# Nanobody mutations at the interface with an antibiotic biosynthesis monooxygenase

The target is antibiotic biosynthesis monooxygenase from a Syntrophomonadaceae bacterium.

Target sequence: MITVISELSLKPGKLSVFIEGWAEIVEEYRKEPACHAYNVFVDKNNENVCFMIGKWDDEQAYQNHLESPAYKRAYTYSIGWLTREPETVICRKVI

Starting nanobody (numbered sequentially, without an antibody scheme): QVQLQESGGGLVQAGGSLRLSCAASGNISSILLIGWYRQAPGKEREFVAAIGRSGGTNYADSVKGRFTISRDNAKNTVYLQMNSLKPEDTAVYYCASGVGKYWGQGTQVTVSS

Predicted complex (target, then binder):
Amino acid sequence: MITVISELSLKPGKLSVFIEGWAEIVEEYRKEPACHAYNVFVDKNNENVCFMIGKWDDEQAYQNHLESPAYKRAYTYSIGWLTREPETVICRKVI
Amino acid sequence: QVQLQESGGGLVQAGGSLRLSCAASGNISSILLIGWYRQAPGKEREFVAAIGRSGGTNYADSVKGRFTISRDNAKNTVYLQMNSLKPEDTAVYYCASGVGKYWGQGTQVTVSS
């Protein structure tokens, strides 16, 4: 199992409407058999920064997710709300 | 399940205005966000504008200041007011819900110079 963390930098003042779209996206991701968890967090001190944190079976499952229609819709939706491209880190659990 | 139907497209001269409508039906109580997208011949579909249930909005930079999205929850309808139209706004305009999961049939907007 791997954890994937994506940092999204939003245009100012867009959090509430942006997460309305992501609420729908998260429901689709959670139905994927390889998705063990998917949650959206906001920086408590900077509402323009979101963290999408997903847990996947393995790196291949995550790569398959990147090719899915749901991911492609999520990317197309999200990029119009951001000030820069998402920054993503693939993590292995160490503790 | 959601059905979306666009209307209000047509031919207009540059500098003119059109108002598009998107009527929603079906299981609309689950719809949080409705957006407008457009696709010009030979181009990929691109984001135009979106409005959330609470009224928050977002616009593509290319239409900001010229287009206004609004919603009438009593009629389950979202509107796109398009002002100061340019030939590059020529496209098929689609309304969408579910972050592009549900689409209308599209309505043609043609802006002549």

All structures and binding effects described here are computed predictions, and none has been measured.

## CDR1 and CDR3 near target Y77

Round 1 models L33Y+G100S, which appears to impair binding. In the starting binder, L33 of CDR1 rests against target Y77, while G100 of CDR3 only grazes target R73. The variant cannot be placed reliably on the target, so its contacts are unknown, and the effects of the two mutations cannot be separated. The starting design remains the current lead.

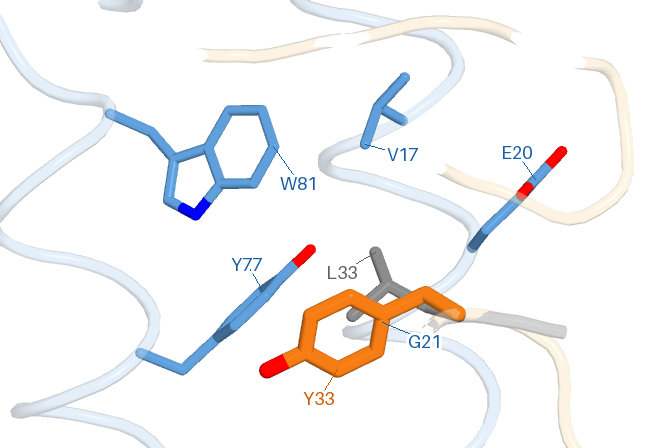
L33Y is shown near target V17, E20, G21, Y77 and W81, with the old side chain gray, the new one orange and target residues blue. The close-ups each come from a single predicted structure, whose polar contacts are dashed; the text counts only contacts that most of the models share.

With V99A in round 2, the binder is predicted to bind more avidly. In CDR3, V99 lies against target G21, I25 and Y77, and alanine retains I25 and Y77. Elsewhere, binder framework residues Y37 and F47 meet target T76 and G80, respectively, and binder N58 gains a hydrogen bond to target K11. The smaller side chain may let the whole binder settle more closely against the helices. This variant becomes the current lead.

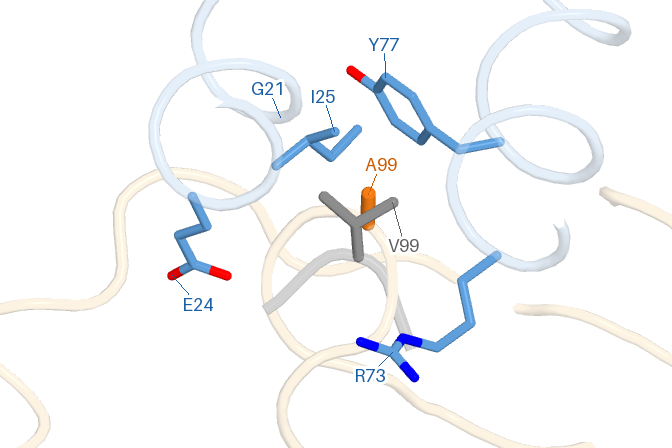
V99A is shown with target G21, E24, I25, R73 and Y77.

If L33W is made in round 3, predicted binding drops sharply. In the current lead, L33 is nestled among target V17, E20, Y77 and W81, a largely hydrophobic site. With tryptophan, no dependable complex emerges. Its rigid double ring is probably too large for the space, and leucine stays.

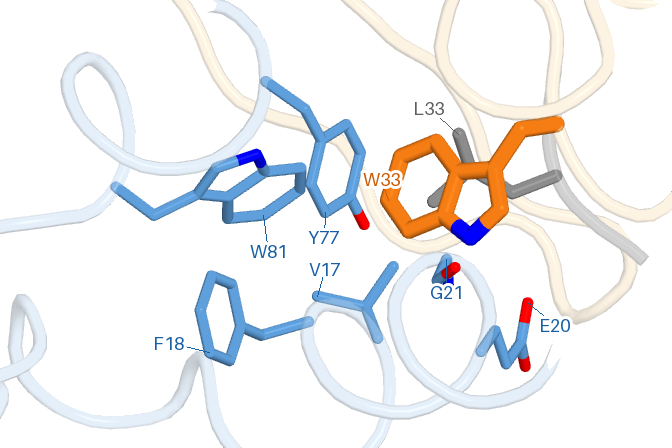
L33W is shown with target V17, F18, E20, G21, Y77 and W81.

## CDR1 and CDR2 around target V17 and E20

For L32S+G52K in round 4, the computed change in binding is a large decrease. Binder L32 leans on target E20, and G52 of CDR2 sits at the edge of target V17 and E20. The variant has no well-defined binding mode. Lysine could in principle pair with the glutamate, but may not fit where glycine stood; the loss of the leucine could also contribute. Neither mutation is kept.

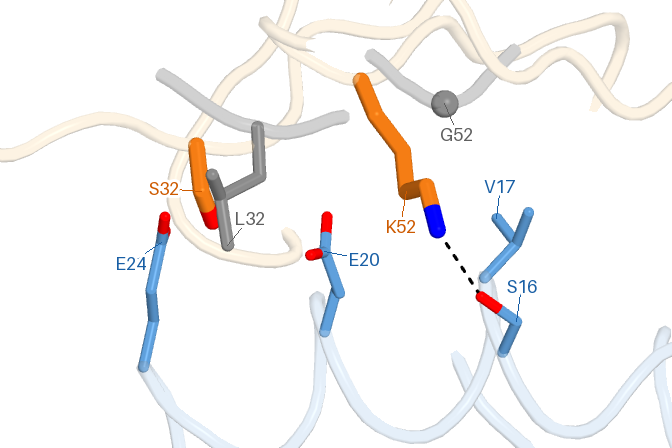
G52K and L32S are shown with target S16, V17, E20 and E24.

Round 5 models L33Y alone, and it appears to impair binding severely. The leucine's contacts with target V17, E20, Y77 and W81 give way to an uncertain placement of the binder. Tyrosine is therefore sufficient to disrupt the model, with no change at position 100. As with tryptophan, ring bulk is a plausible cause, and the current lead stands.

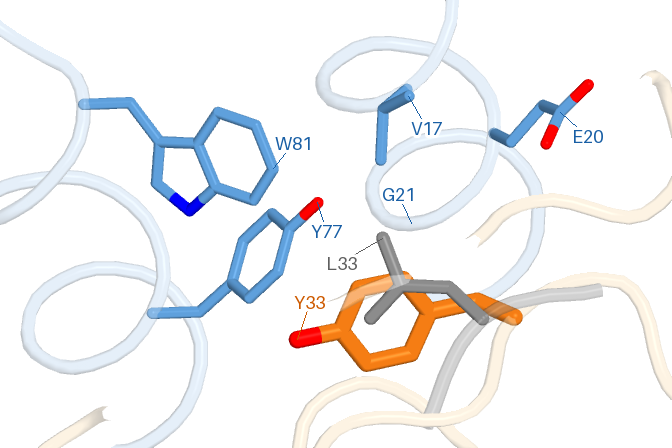
L33Y is shown among target V17, E20, G21, Y77 and W81.

With L33F+G100P in round 6, the binder is expected to bind far less avidly. The mutations replace the well-enclosed L33 and the glycine that skirts target R73, and no credible complex results. Phenylalanine lacks tyrosine's hydroxyl, so the outcome is consistent with the ring itself being the obstacle. However, proline may also distort CDR3. Both mutations are discarded.

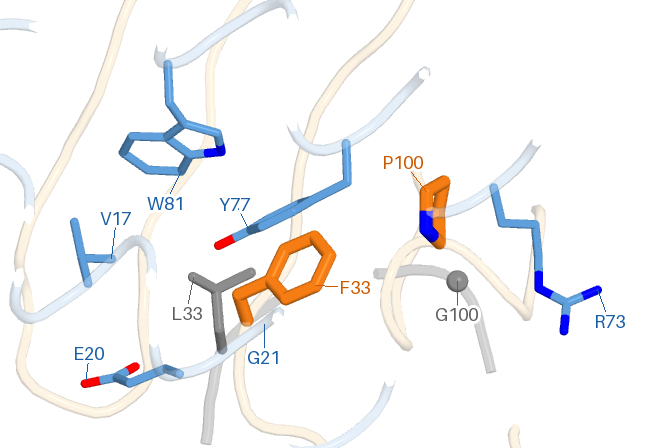
L33F and G100P are shown with target V17, E20, G21, R73, Y77 and W81.

If S54Y is made in round 7, predicted binding stays about the same. Serine and tyrosine at this CDR2 position both only brush target E20, suggesting that the ring finds little surface to cover. The contacts of binder Y37 and F47 with target T76 and G80 disappear, as does the salt bridge from binder D61 to target K11, without evident cost. The current lead retains serine.

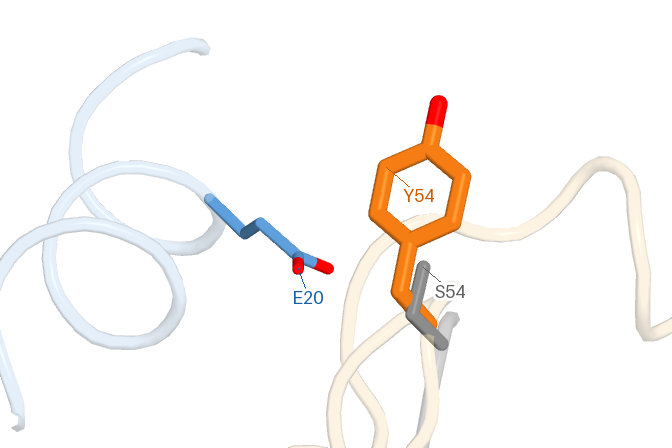
S54Y is shown beside target E20.

## CDR2 near target K11 and W81, and CDR3 along the helices

For N58F in round 8, the computed change in binding is negligible. Binder N58 hydrogen-bonds to target K11 and the backbone of G80, and rests on W81. Phenylalanine gives up the hydrogen bonds but lies against target K11, K14, G80 and W81. Other contacts shift: binder L33 and A50 leave target W81, while binder S97 gains a hydrogen bond to target E24. Nonpolar contact appears to compensate for the lost polar bonds, and the mutation is not adopted.

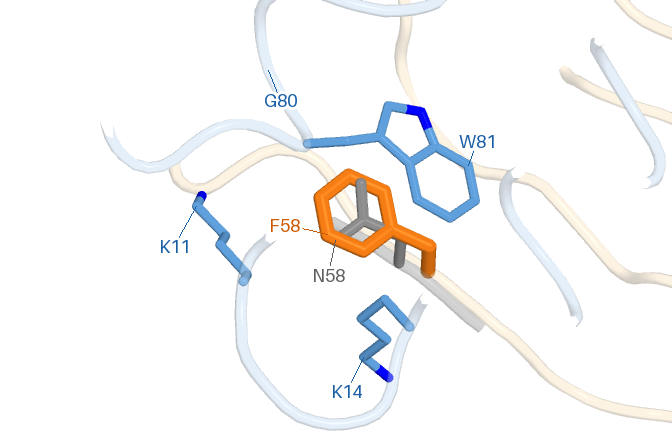
N58F is shown with target K11, K14, G80 and W81.

Round 9 models N58S+Y59R, which appears to impair binding greatly. In the current lead, the backbone of Y59 hydrogen-bonds to target K11, alongside the contacts of N58. The variant finds no reliable position on the target. Serine may be too short to replace either the bonds or the surface of asparagine, and arginine brings positive charge near target K11. Either could be responsible, and neither is retained.

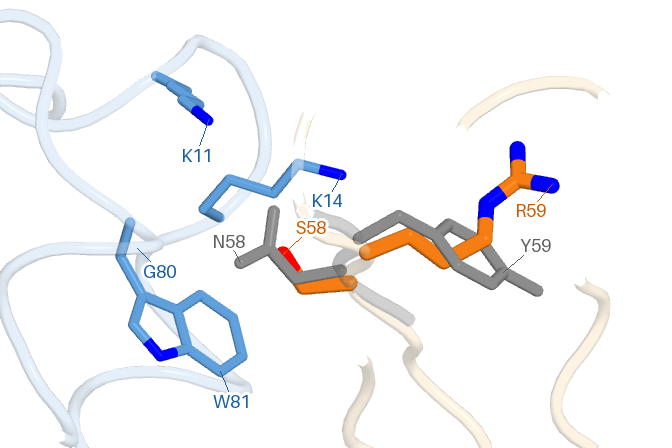
N58S and Y59R are shown with target K11, K14, G80 and W81.

With G98M in round 10, the binder is predicted to bind much less avidly. G98 of CDR3 lies just within reach of target G21, E24 and Y77, whereas the methionine variant yields no trustworthy complex. The loop probably passes too near the helices to accommodate a long side chain here. The current lead is unchanged.

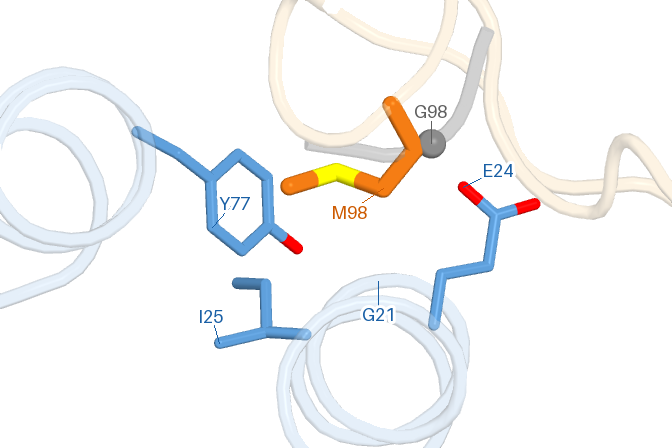
G98M is shown with target G21, E24, I25 and Y77.

If N58Y+G100R is made in round 11, predicted binding falls steeply, and the binder's placement becomes uncertain. Phenylalanine is tolerated at 58, so a ring alone is an unlikely explanation. The added hydroxyl may fit poorly near target K11 and W81, or arginine at 100 may crowd or repel target R73. The pair does not distinguish these possibilities and is set aside.

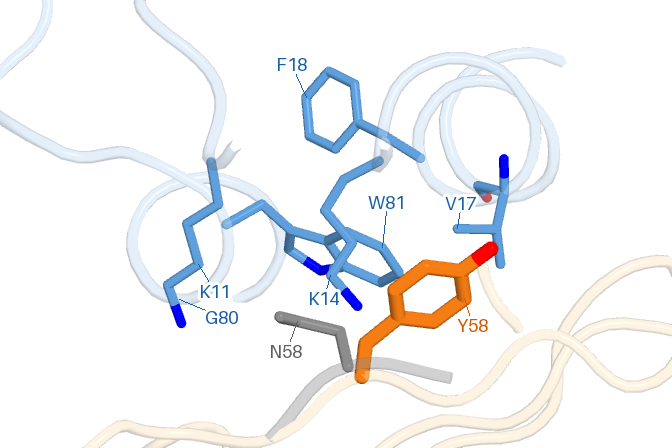
N58Y is shown with target K11, K14, V17, F18, G80 and W81, with the variant laid onto the earlier design's pose.

For Y59N+G100H in round 12, the computed change is a large loss of binding, again without a dependable complex. Binder Y59 bonds to target K11 through its backbone, and G100 makes only glancing contact with target R73, so these contacts do not explain the result. Tyrosine may support the local fold, or CDR3 may need glycine's flexibility. Both original residues stay.

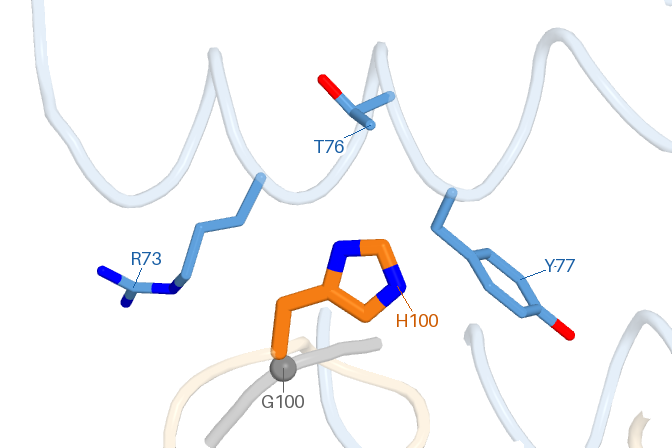
G100H is shown with target R73, T76 and Y77.

## CDR1 and CDR3 around target G21 and E24

Round 13 models L32P+L33M, and the pair appears to enhance binding. Proline at 32 gives up the leucine's steady contact with target E20, while methionine at 33 preserves those with target V17, E20, Y77 and W81. Binder R53 now lies against target E20, and binder A99 reaches target G21. Flexible, unbranched methionine may adapt to this site as rings cannot, and proline may stiffen CDR1, although neither effect is isolated. Both mutations enter the current lead.

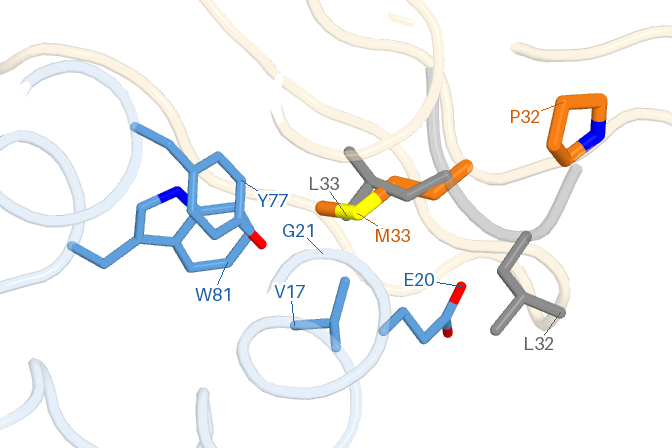
L33M and L32P are shown with target V17, E20, G21, Y77 and W81.

With A99L in round 14, the binder is expected to bind far less avidly. Binder A99 fits against target G21, I25 and Y77, and leucine leaves the model without a clear binding mode. Together with the earlier preference for alanine over valine, this suggests that space matters more here than added hydrophobic surface. Alanine is retained.

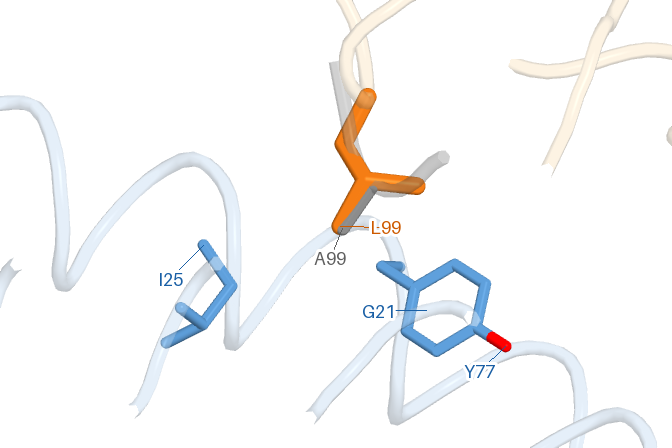
A99L is shown with target G21, I25 and Y77.

If S54R+G98P is made in round 15, predicted binding goes up. Arginine at 54, like serine, only grazes target E20, but proline at 98 turns glycine's marginal contacts into close packing against target G21, I25 and Y77. Binder S97 and the A99 backbone gain hydrogen bonds to target E24, and binder M33 reaches target G21. Some contacts lapse, including those of binder A50 with target W81 and binder N58 with target K11.

Proline's compact ring may fill a space too small for methionine while holding the loop in shape. The contacts point toward P98, but a contribution from arginine's charge cannot be excluded. The double mutant becomes the current lead.

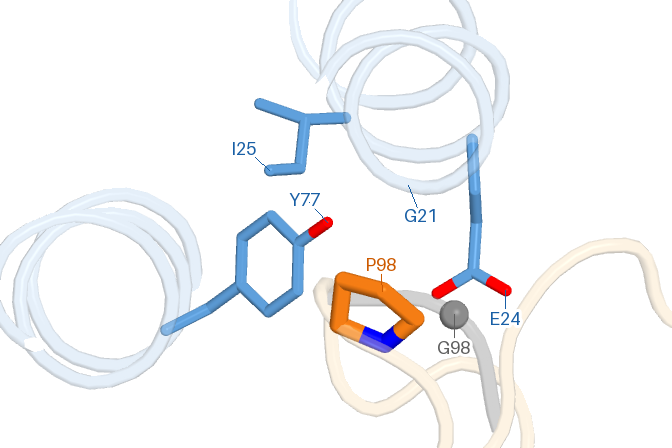
G98P is shown with target G21, E24, I25 and Y77, with the old binder laid onto the new pose.

For P32N+R53K in round 16, the computed binding is essentially unchanged. Proline at 32 makes only slight contact with target E20, and asparagine similarly brushes target E20 and A23. Lysine at 53 preserves the positive charge but loses the backbone hydrogen bond to target E20. Both positions seem tolerant of these changes, and the current lead stands.

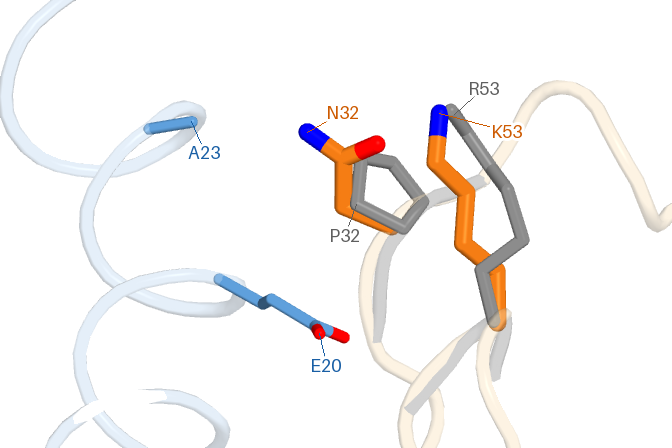
R53K and P32N are shown with target E20 and A23.

Round 17 models Y102A, which appears to leave binding largely unaffected. Binder Y102 is at the fringe of target E24, and alanine is at the fringe of target R73. Hydrogen bonds from binder S97, A99 and G100 to target E24 are lost, while binder P32 moves against that glutamate. The ring thus seems dispensable, and those bonds may not be decisive. The mutation is not carried forward.

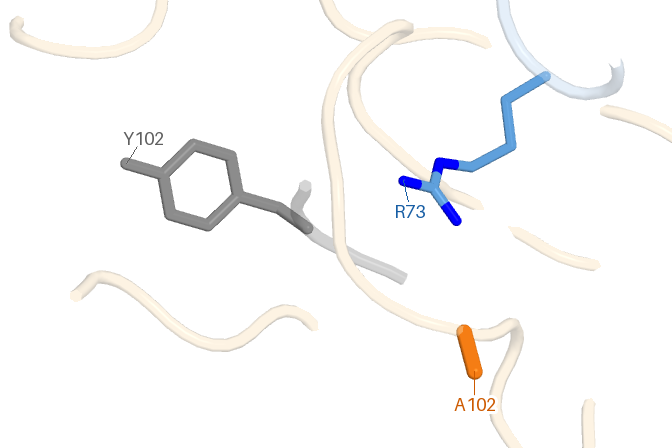
Y102A is shown near target R73, with the old binder laid onto the new pose.

With A99P in round 18, the binder is predicted to bind much less avidly. In the current lead, A99 lies against target E24, I25 and E28 and hydrogen-bonds to E24 through its backbone. Proline has no amide hydrogen to donate, and only skims target G21, R73 and Y77. Binder M33 and P98 also lose target G21, and binder S97 loses target E24. Consecutive prolines probably reshape the loop, and restored contacts with target W81 and K11 do not compensate. Alanine stays.

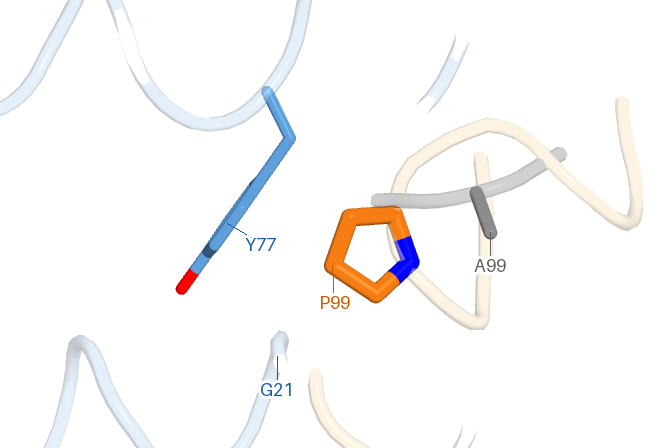
A99P is shown with target G21 and Y77, with the old binder laid onto the new pose.

If P32L+M33A is made in round 19, predicted binding goes down. Leucine at 32 regains its contact with target E20, but alanine at 33 keeps only E20, relinquishing target V17, G21, Y77 and W81. Binder A50 returns to target W81, while binder F47 loses target G80 and binder Y59 loses its bond to target K11. An underfilled hydrophobic site is the likely cause, though the mutations are not separated. Neither is kept.

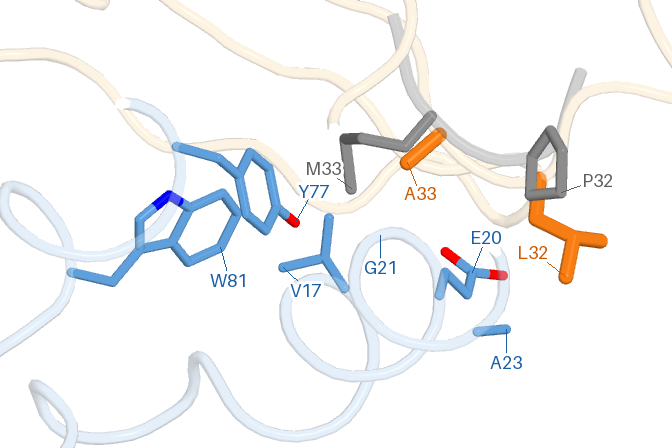
M33A and P32L are shown with target V17, E20, G21, A23, Y77 and W81.

## The interface as a whole

The best design overall is that of round 15, carrying L32P+L33M+S54R+G98P+V99A. It is predicted to bind far better than the starting nanobody, with a confidently modeled interface.

Final sequence: QVQLQESGGGLVQAGGSLRLSCAASGNISSIPMIGWYRQAPGKEREFVAAIGRRGGTNYADSVKGRFTISRDNAKNTVYLQMNSLKPEDTAVYYCASPAGKYWGQGTQVTVSS

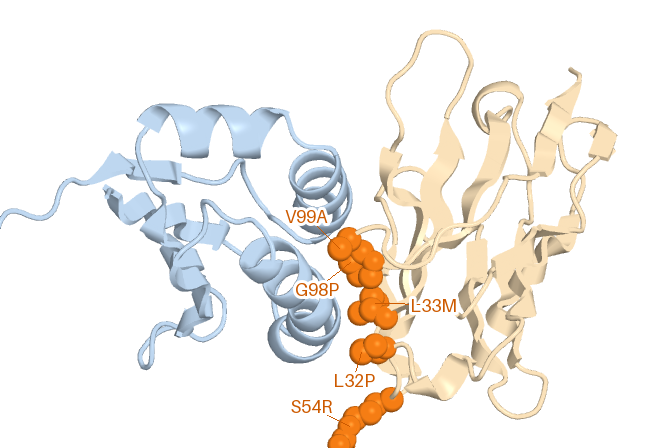
The whole final complex is shown with the target pale blue, the binder pale orange and side chains that differ from the start as orange spheres.

The predictions favor a close fit to the helical surface around target V17, G21, I25, Y77 and W81. Binder position 33 is best served by a medium-sized, nonaromatic hydrophobic residue, methionine or leucine. In CDR3, the preferred combination is compact proline at 98 and alanine at 99. Around them, binder S97 and the backbone of residues 99 to 101 hydrogen-bond to target E24, and binder K101 forms a salt bridge with target E27.

At the other end, binder position 58 covers target W81 and accepts either asparagine or phenylalanine. Binder Y37 and F47 contact the helix bearing target T76 and G80, the CDR2 backbone bonds to target K11, K14 and E20, and binder D61 pairs with target K11. Binder positions 32, 53, 54 and 102 appear more permissive.

The predictions disfavor aromatic rings at binder position 33 and probably alanine there too, along with methionine at 98 and leucine or proline at 99. Binder G52, Y59 and G100 are prudently left alone, since every variant changing them has weaker predicted binding, although always in the company of a second mutation.